An isoleucine on a β-strand of the target, a bacterial plasmid stabilization system protein, offers a binder two things at once: a side chain to pack against and a backbone to hydrogen-bond with. Nearby helices complete the site with a mix of hydrophobic and charged residues.

The target sequence is: MYRLVITPNFEDDIKNFVSSHPELKEKLIKSLKELLSDPDHPSLRTHKLGNNSEWSISIDMATRIIFDIKGDEIVLIHIGTHDEVYRP

The starting binder is a nanobody of 119 residues: QVQLQESGGGLVQAGGSLRLSCAASGFYIFLGESGWYRQAPGKEREFVAAINIIDSTNYADSVKGRFTISRDNAKNTVYLQMNSLKPEDTAVYYCAAKDPRSRSEFSYWGQGTQVTVSS

Structure prediction before any mutation:
């Protein structure tokens, strides 16, 4: 089973996300539990991004989490809408 | 700034129940493991219970079957339901949390709440 770690960017993103989208908090929590248990679960729509080692899952049609897999750790990097997570 | 604040302690007769609460601010408890430790006068602090992000729980043998840890992610709060209390459960109870940015031990601690169980 994977362990969860976050980056400073994710800490900032999650604060903004939960404040702006309180109705999605439970879906976020469910997605994180599923990601740690089974990253390949179809509801997550997991896929690898571009040429880097980063991955993406979808919380809903508009919201994504960007993460990296390092050994037995899943490192959360960004959460937000498409425009928010793919900006520098 | 991360803060953990315990409440719900007090004086109770043996066989009674108490529910402790630990409200977190400055981070979301659903991003990491949270738990409870306790320290009786003259003793070392000891583990009581923990809950991780996927709701898997772990308990000290001395409290199994009597204590239940739970979490309310909406309120950013961890609870310890203590039933069938014994005088041996008398201690200051501390809420603790792991920093999800760290791969190490429990890094955040509350100030503690006194639980006293009279015979």
């Amino acid at each position: 089973m994977y362990r969860l770690v976050i980056t400073p960017n994710f800490e900032d993103d999650i604060k903004n996300f939960v404040s702006s989208h309180p109705e999605l908090k439970e879906k976020l929590i469910k997605s994180l539990k599923e990601l740690l248990s089974d990253p390949d679960h179809p509801s997550l729509r997991t896929h690898k991004l571009g040429n880097n080692s980063e991955w993406s899952i979808s919380i809903d049609m508009a919201t994504r989490i960007i993460f990296d897999i390092k050994g037995d750790e899943i490192v959360l990097i960004h959460i937000g809408t498409h425009d928010e997570v793919y900006r520098p | 700034q991360v803060q953990l604040q315990e409440s719900g302690g007090g004086l109770v007769q043996a066989g009674g129940s108490l529910r402790l609460s630990c409200a977190a601010s400055g981070f979301y408890i659903f991003l990491g493991e949270s738990g409870w430790y306790r320290q009786a006068p003259g003793k070392e602090r000891e583990f009581v219970a923990a809950i991780n992000i996927i709701d898997s729980t772990n308990y000290a043998d001395s409290v199994k079957g009597r204590f239940t840890i739970s979490r309310d992610n909406a309120k950013n709060t961890v609870y310890l339901q203590m039933n069938s209390l014994k005088p041996e459960d008398t201690a200051v109870y501390y809420c603790a949390a792991k920093d999800p940015r760290s791969r190490s031990e429990f890094s955040y601690w509350g100030q503690g709440t006194q639980v006293t169980v009279s015979s």

Numbering runs sequentially along each chain and follows no antibody scheme. In the binder's CDR1 loop, Y28 rests on target V18, and F30 lies against target K25, L28, I29 and L32. In CDR2, I53 and I54 meet target L36, while D55 forms a salt bridge with target K33. CDR3 reaches the strand that carries the isoleucine, target I6.

Every structure and outcome here is computed, and none comes from a measurement. Each design is made from, and compared with, the best one so far, called the template.

## Aspartate at 103

Does predicted binding go up, go down or stay flat with R103→D? It goes down.

The binder's R103, in CDR3, lies against target V5 and forms a salt bridge with target E73. Aspartate is shorter and would bring a negative charge toward that glutamate. Repulsion is a plausible cause, though the variant has no reliable pose in which to check it.

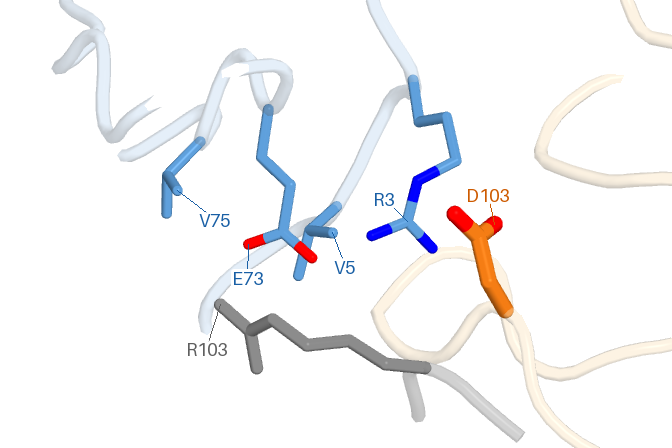
R103→D laid onto the template's pose, with the old side chain gray, the new one orange, and target R3, V5, E73 and V75 blue. Here and below, any dashes link polar atoms that lie close in one sampled model; the description keeps to bonds found in a majority of the models.

## Tryptophan at 101

If the binder carried R101→W, would its predicted binding get stronger? No, it would weaken sharply.

In CDR3, R101 touches target I6 and pairs its charge with target E11. Tryptophan replaces a flexible, positive side chain with a bulky, neutral one that cannot make the salt bridge. Either difference may be why no dependable pose emerges.

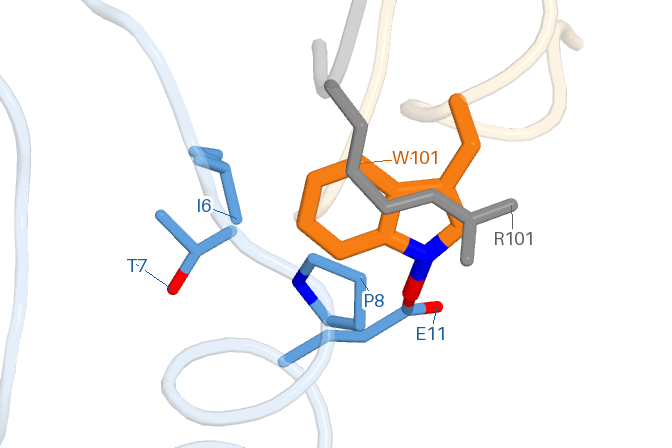
R101→W beside target I6, T7, P8 and E11.

## Proline at 103

Is R103→P predicted to strengthen or weaken binding? It is predicted to strengthen it greatly, and this design becomes the template.

Proline keeps the contact with target V5 and gives up target E73, so that salt bridge is dispensable. The binder's R101 also shifts its packing from target E11 to target P8 while keeping its own salt bridge. Because proline restricts the backbone, it may hold CDR3 in a shape that suits the strand.

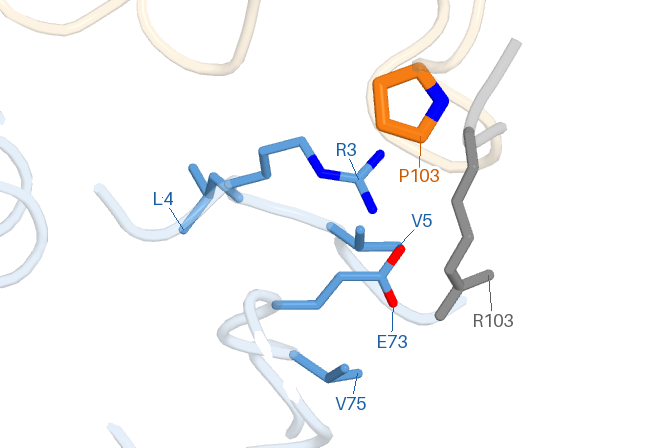
R103→P with target R3, L4, V5, E73 and V75.

## Arginine at 104

Would you say S104→R helps or hurts predicted binding? It does neither, and the template keeps serine.

The binder's S104, in CDR3, has no lasting contact with the target. Arginine reaches a salt bridge with target E73 but also approaches the positive target R3, so attraction and repulsion may cancel.

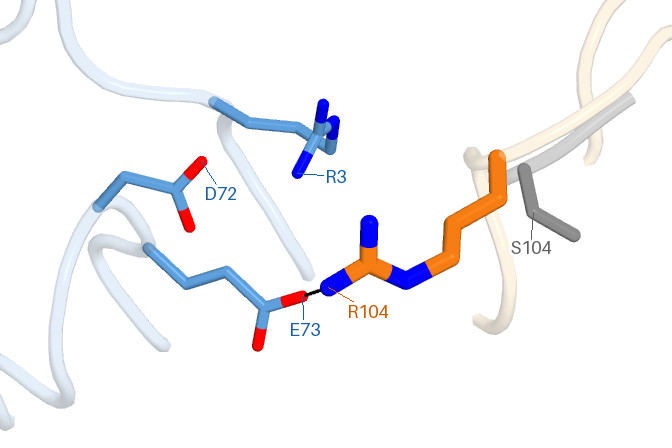
S104→R near target R3, D72 and E73.

## Leucine at 100

Should you prioritize P100→L when choosing binders to make? No, predicted binding falls steeply.

The binder's P100 sits against target I6, and their backbones share a hydrogen bond. With leucine, the binder cannot be placed with confidence. Losing the proline ring may loosen CDR3 just where it meets the strand.

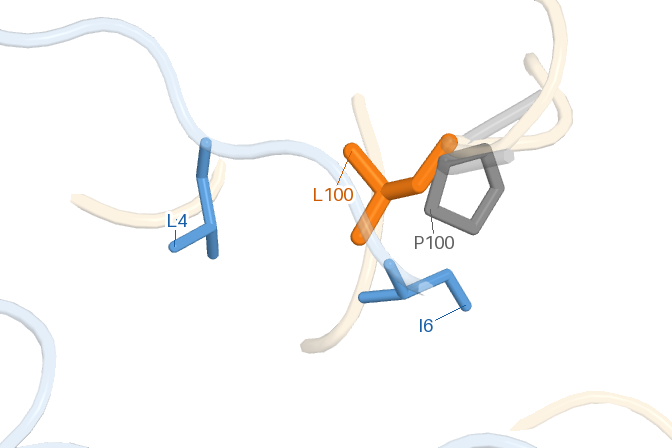
P100→L beside target L4 and I6.

## Asparagine at 101

Up, down or flat: where does R101→N take predicted binding? Far down.

The template's R101 lies along target I6 and P8 and bridges to target E11. Asparagine is short and neutral, and the pose becomes uncertain. Since both a bulkier and a smaller replacement do badly, arginine's combination of reach and charge probably matters.

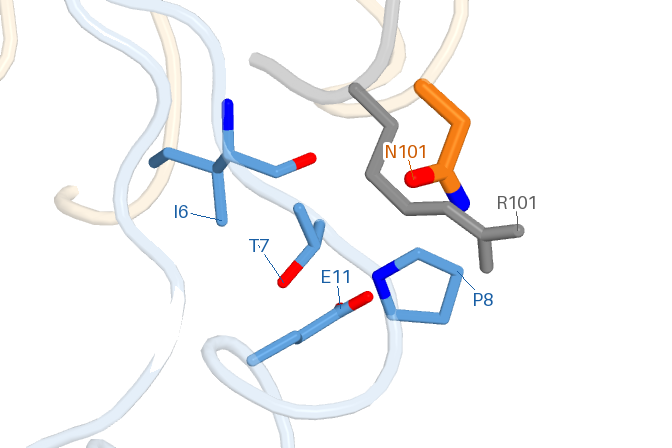
R101→N with target I6, T7, P8 and E11.

## Isoleucine at 28, alanine at 55

Would a binder carrying Y28→I/D55→A be expected to bind more strongly? No, it is expected to bind much more weakly.

In this template, Y28 covers target I14, K15 and V18, and D55 pairs with target K33. The substitutions remove an aromatic ring from CDR1 and a charge from CDR2, leaving no trustworthy pose. Either or both could be responsible.

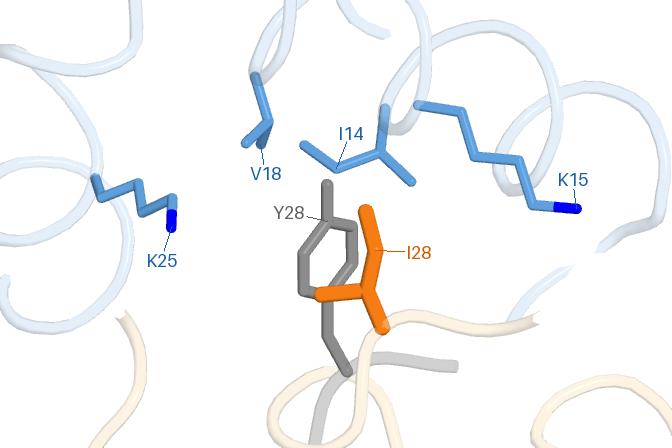
Y28→I near target I14, K15, V18 and K25.

## Asparagine at 28

Does Y28→N strengthen or weaken modelled binding? It weakens it greatly.

Here the binder keeps D55, yet still finds no settled pose, so a change at 28 is enough to do harm. A small polar amide probably cannot replace the broad ring lying over target I14, K15 and V18.

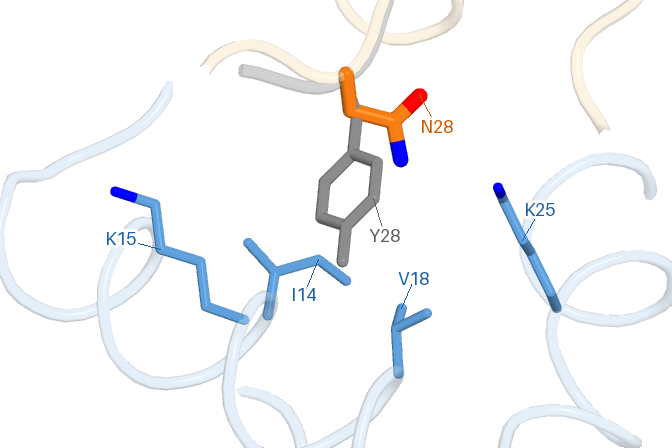
Y28→N laid onto the template's pose, with target I14, K15, V18 and K25.

## Isoleucine at 31

Does L31→I hurt or help predicted binding? It hurts badly.

The binder's L31, in CDR1, only grazes target L4, I6, F10, I14 and L32, and such light contacts do not explain so large a loss. Isoleucine branches closer to the backbone and might disturb the loop, but its placement is too uncertain to tell.

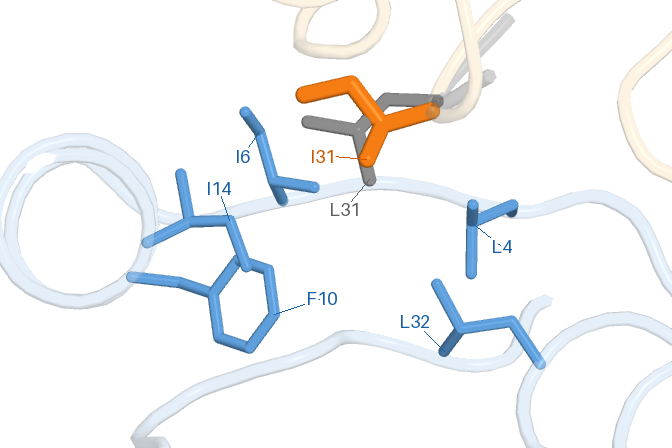
L31→I among target L4, I6, F10, I14 and L32.

## Valine at 53

Does I53→V deserve priority among binders to make? Yes, predicted binding rises, and valine joins P103 in the template.

This CDR2 residue touches target L4 and L36 both before and after the substitution. Valine keeps the branched, hydrophobic character with one carbon fewer. It may fit more easily, although the contacts reveal no reason for the gain.

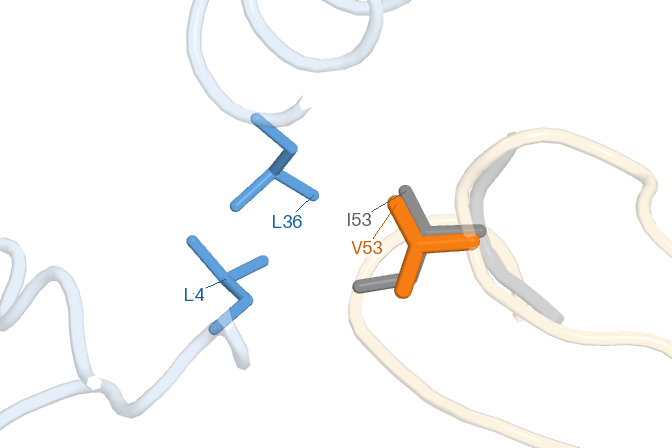
I53→V against target L4 and L36.

## Arginine at 104 on the V53 template

Is predicted binding up, down or flat when this template takes S104→R? It is flat, so serine stays.

Where serine makes no steady contact, arginine again finds both the negative target E73 and the positive target R3. The change in CDR2 appears to leave that balance alone.

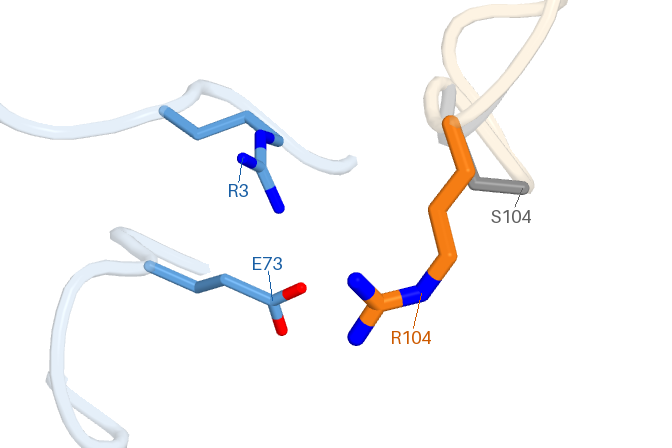
S104→R near target R3 and E73.

## Leucine at 100 on the V53 template

If the binder now carried P100→L, would computed binding get stronger? No, it would weaken.

This time leucine retains both the packing and the backbone hydrogen bond with target I6, but the neighbouring binder residue R101 loses its packing there. Proline may therefore serve partly by positioning the loop around it.

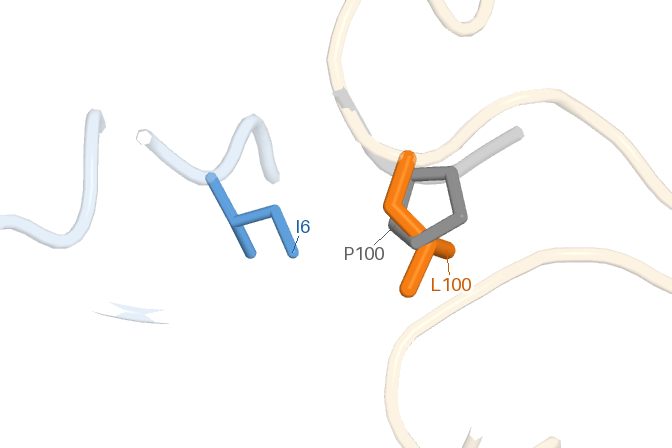
P100→L beside target I6.

## Phenylalanine at 28, valine at 32

Is Y28→F/G32→V predicted to strengthen binding or weaken it? The prediction is stronger binding, and both CDR1 substitutions enter the template.

Phenylalanine covers target I14, K15 and V18 as tyrosine does, so those contacts need no hydroxyl. Binder position 32 has no steady target contact as either glycine or valine. Elsewhere, the binder's L31 gains packing against target I14, while its V53 loses packing against target L4. The pair may reshape CDR1 a little, but neither substitution can be credited alone.

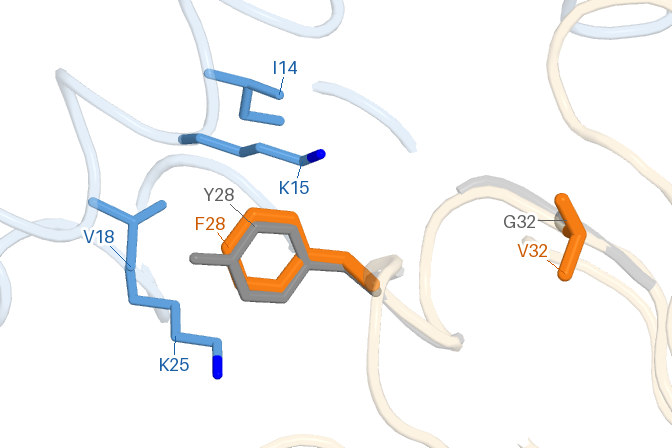
Y28→F/G32→V with target I14, K15, V18 and K25.

## Serine at 99, leucine at 100

Would you expect D99→S/P100→L to help or hurt? Predicted binding stays about the same, and neither substitution is kept.

Binder position 99 makes no stable contact in either form. Leucine preserves the interactions with target I6 and also reaches target E11. New hydrogen bonds join the binder's G26 backbone to target K15 and its R101 to the backbone of target I6, but its F30 loses packing against target L28 and L32. These gains and losses may offset each other.

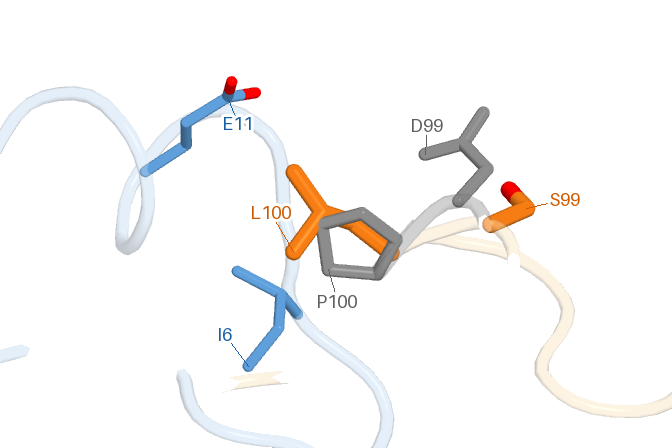
D99→S/P100→L near target I6 and E11.

## Arginine at 104, alanine at 107

Should S104→R/S107→A move up your list of binders to make? There is no particular reason, as predicted binding is about level and the template stands.

Arginine once more meets the opposing charges of target E73 and R3, and the binder's P103 gains a contact with that same R3. Position 107, also in CDR3, has no steady hold on the target as serine or alanine. Added contacts evidently need not improve a design.

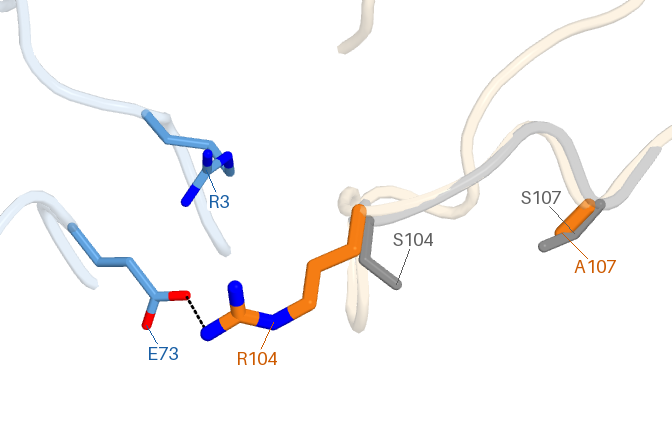
S104→R/S107→A with target R3 and E73.

## Proline at 28, threonine at 55

Does F28→P/D55→T send modelled binding up or down, or leave it flat? It sends it far down.

Proline only brushes target I14 and V18, whereas phenylalanine covers both along with target K15. Threonine trades the salt bridge to target K33 for a hydrogen bond, and the binder's F30 loses packing against target I14 and L32. Poorer coverage of the helices fits the earlier results at 28, though the lost charge may also contribute.

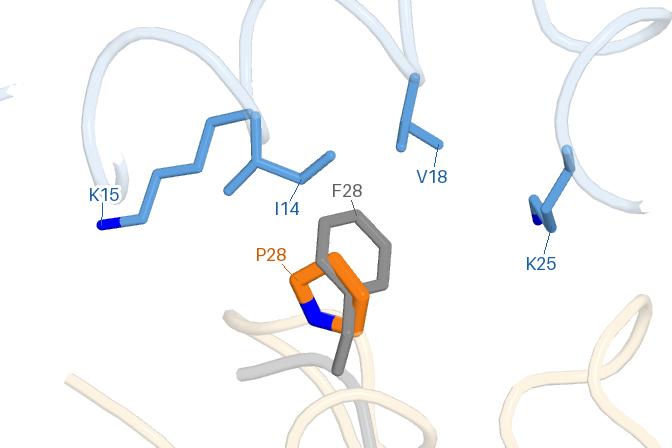
F28→P beside target I14, K15, V18 and K25.

## Leucine at 100 on the F28/V32 template

With P100→L alone, would this template's predicted binding get stronger? No, it would become much weaker.

Leucine keeps proline's interactions with target I6 and adds packing against target E11, so the contacts do not account for the drop. Lost loop rigidity remains a possible cause. Since the same template tolerates leucine alongside D99→S, that serine appears to compensate for it.

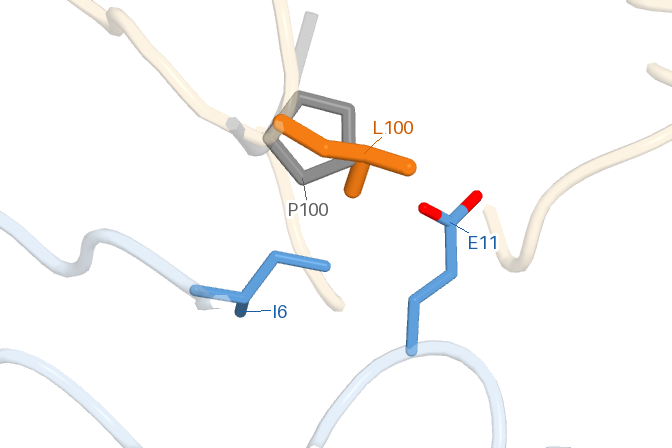
P100→L with target I6 and E11.

## Arginine at 104 on the F28/V32 template

Is S104→R by itself predicted to strengthen or weaken binding here? Neither, and the template is unchanged.

In place of the unengaged serine, arginine sits near target R3, now without a salt bridge to target E73, while the binder's P103 picks up contact with target R3. The outcome is level with or without the bridge, which suggests that these charges matter little, rather than cancelling exactly.

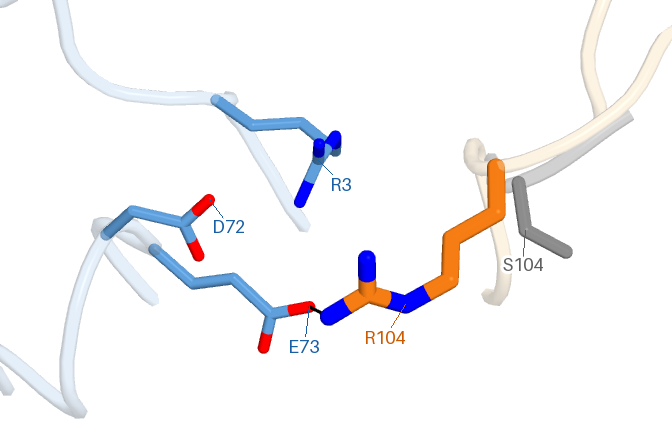
S104→R near target R3, D72 and E73.

## Serine at 30, phenylalanine at 31

Is F30→S/L31→F one to prioritize? No, predicted binding drops a long way.

The template's F30 nestles among target I14, K25, L28, I29 and L32, and its L31 touches target I14. Serine removes a large hydrophobic surface, while a ring at the next position may crowd the interface. No convincing pose results, and the two effects cannot be separated.

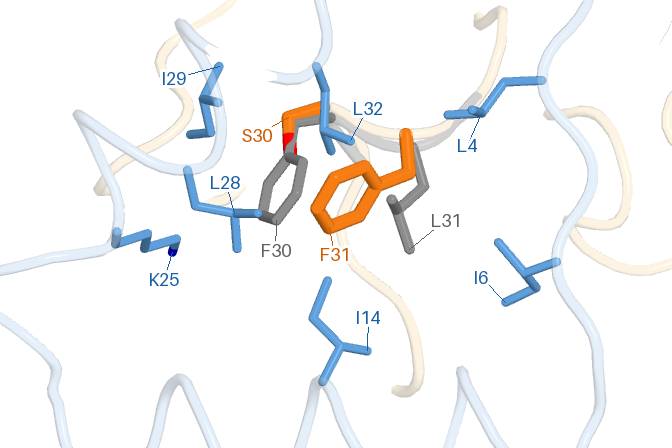
F30→S/L31→F laid onto the template's pose, with target L4, I6, I14, K25, L28, I29 and L32.

## What the target asks of a binder

The best design overall carries Y28→F/G32→V/I53→V/R103→P. Its interface is modelled with confidence, and its predicted binding is far better than that of the starting nanobody.

Its sequence is: QVQLQESGGGLVQAGGSLRLSCAASGFFIFLVESGWYRQAPGKEREFVAAINVIDSTNYADSVKGRFTISRDNAKNTVYLQMNSLKPEDTAVYYCAAKDPRSPSEFSYWGQGTQVTVSS

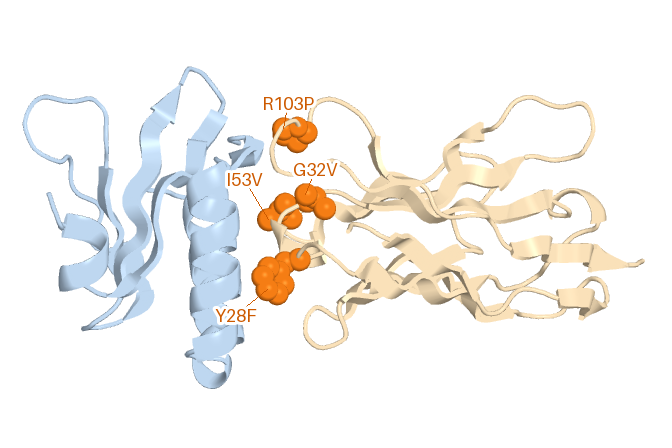
The final complex, with the target pale blue, the binder pale orange and the side chains that differ from the start as orange spheres.

Against the target's helices, the predictions favor hydrophobic coverage from CDR1: an aromatic ring at 28 over target I14, K15 and V18, phenylalanine at 30 reaching target L28, I29 and L32, and leucine at 31. The binder's V32 is supported only in combination with F28.

In CDR2, they favor valine at 53 against target L36. The best design also keeps I54 against target M1, K33 and L36, D55 paired with target K33, and framework N73 against target K25 and I29, though none of these three is tested alone.

Along the strand, they favor proline at binder position 100 on target I6, arginine at 101 bridging to target E11, and proline at 103 on target V5.

They disfavor losing the binder's aromatic ring at 28, changing L31 to isoleucine, replacing F30 and L31 together, removing R101, placing aspartate at 103, or introducing leucine at 100 on its own. Arginine at 104 brings no predicted benefit, even when it adds a salt bridge.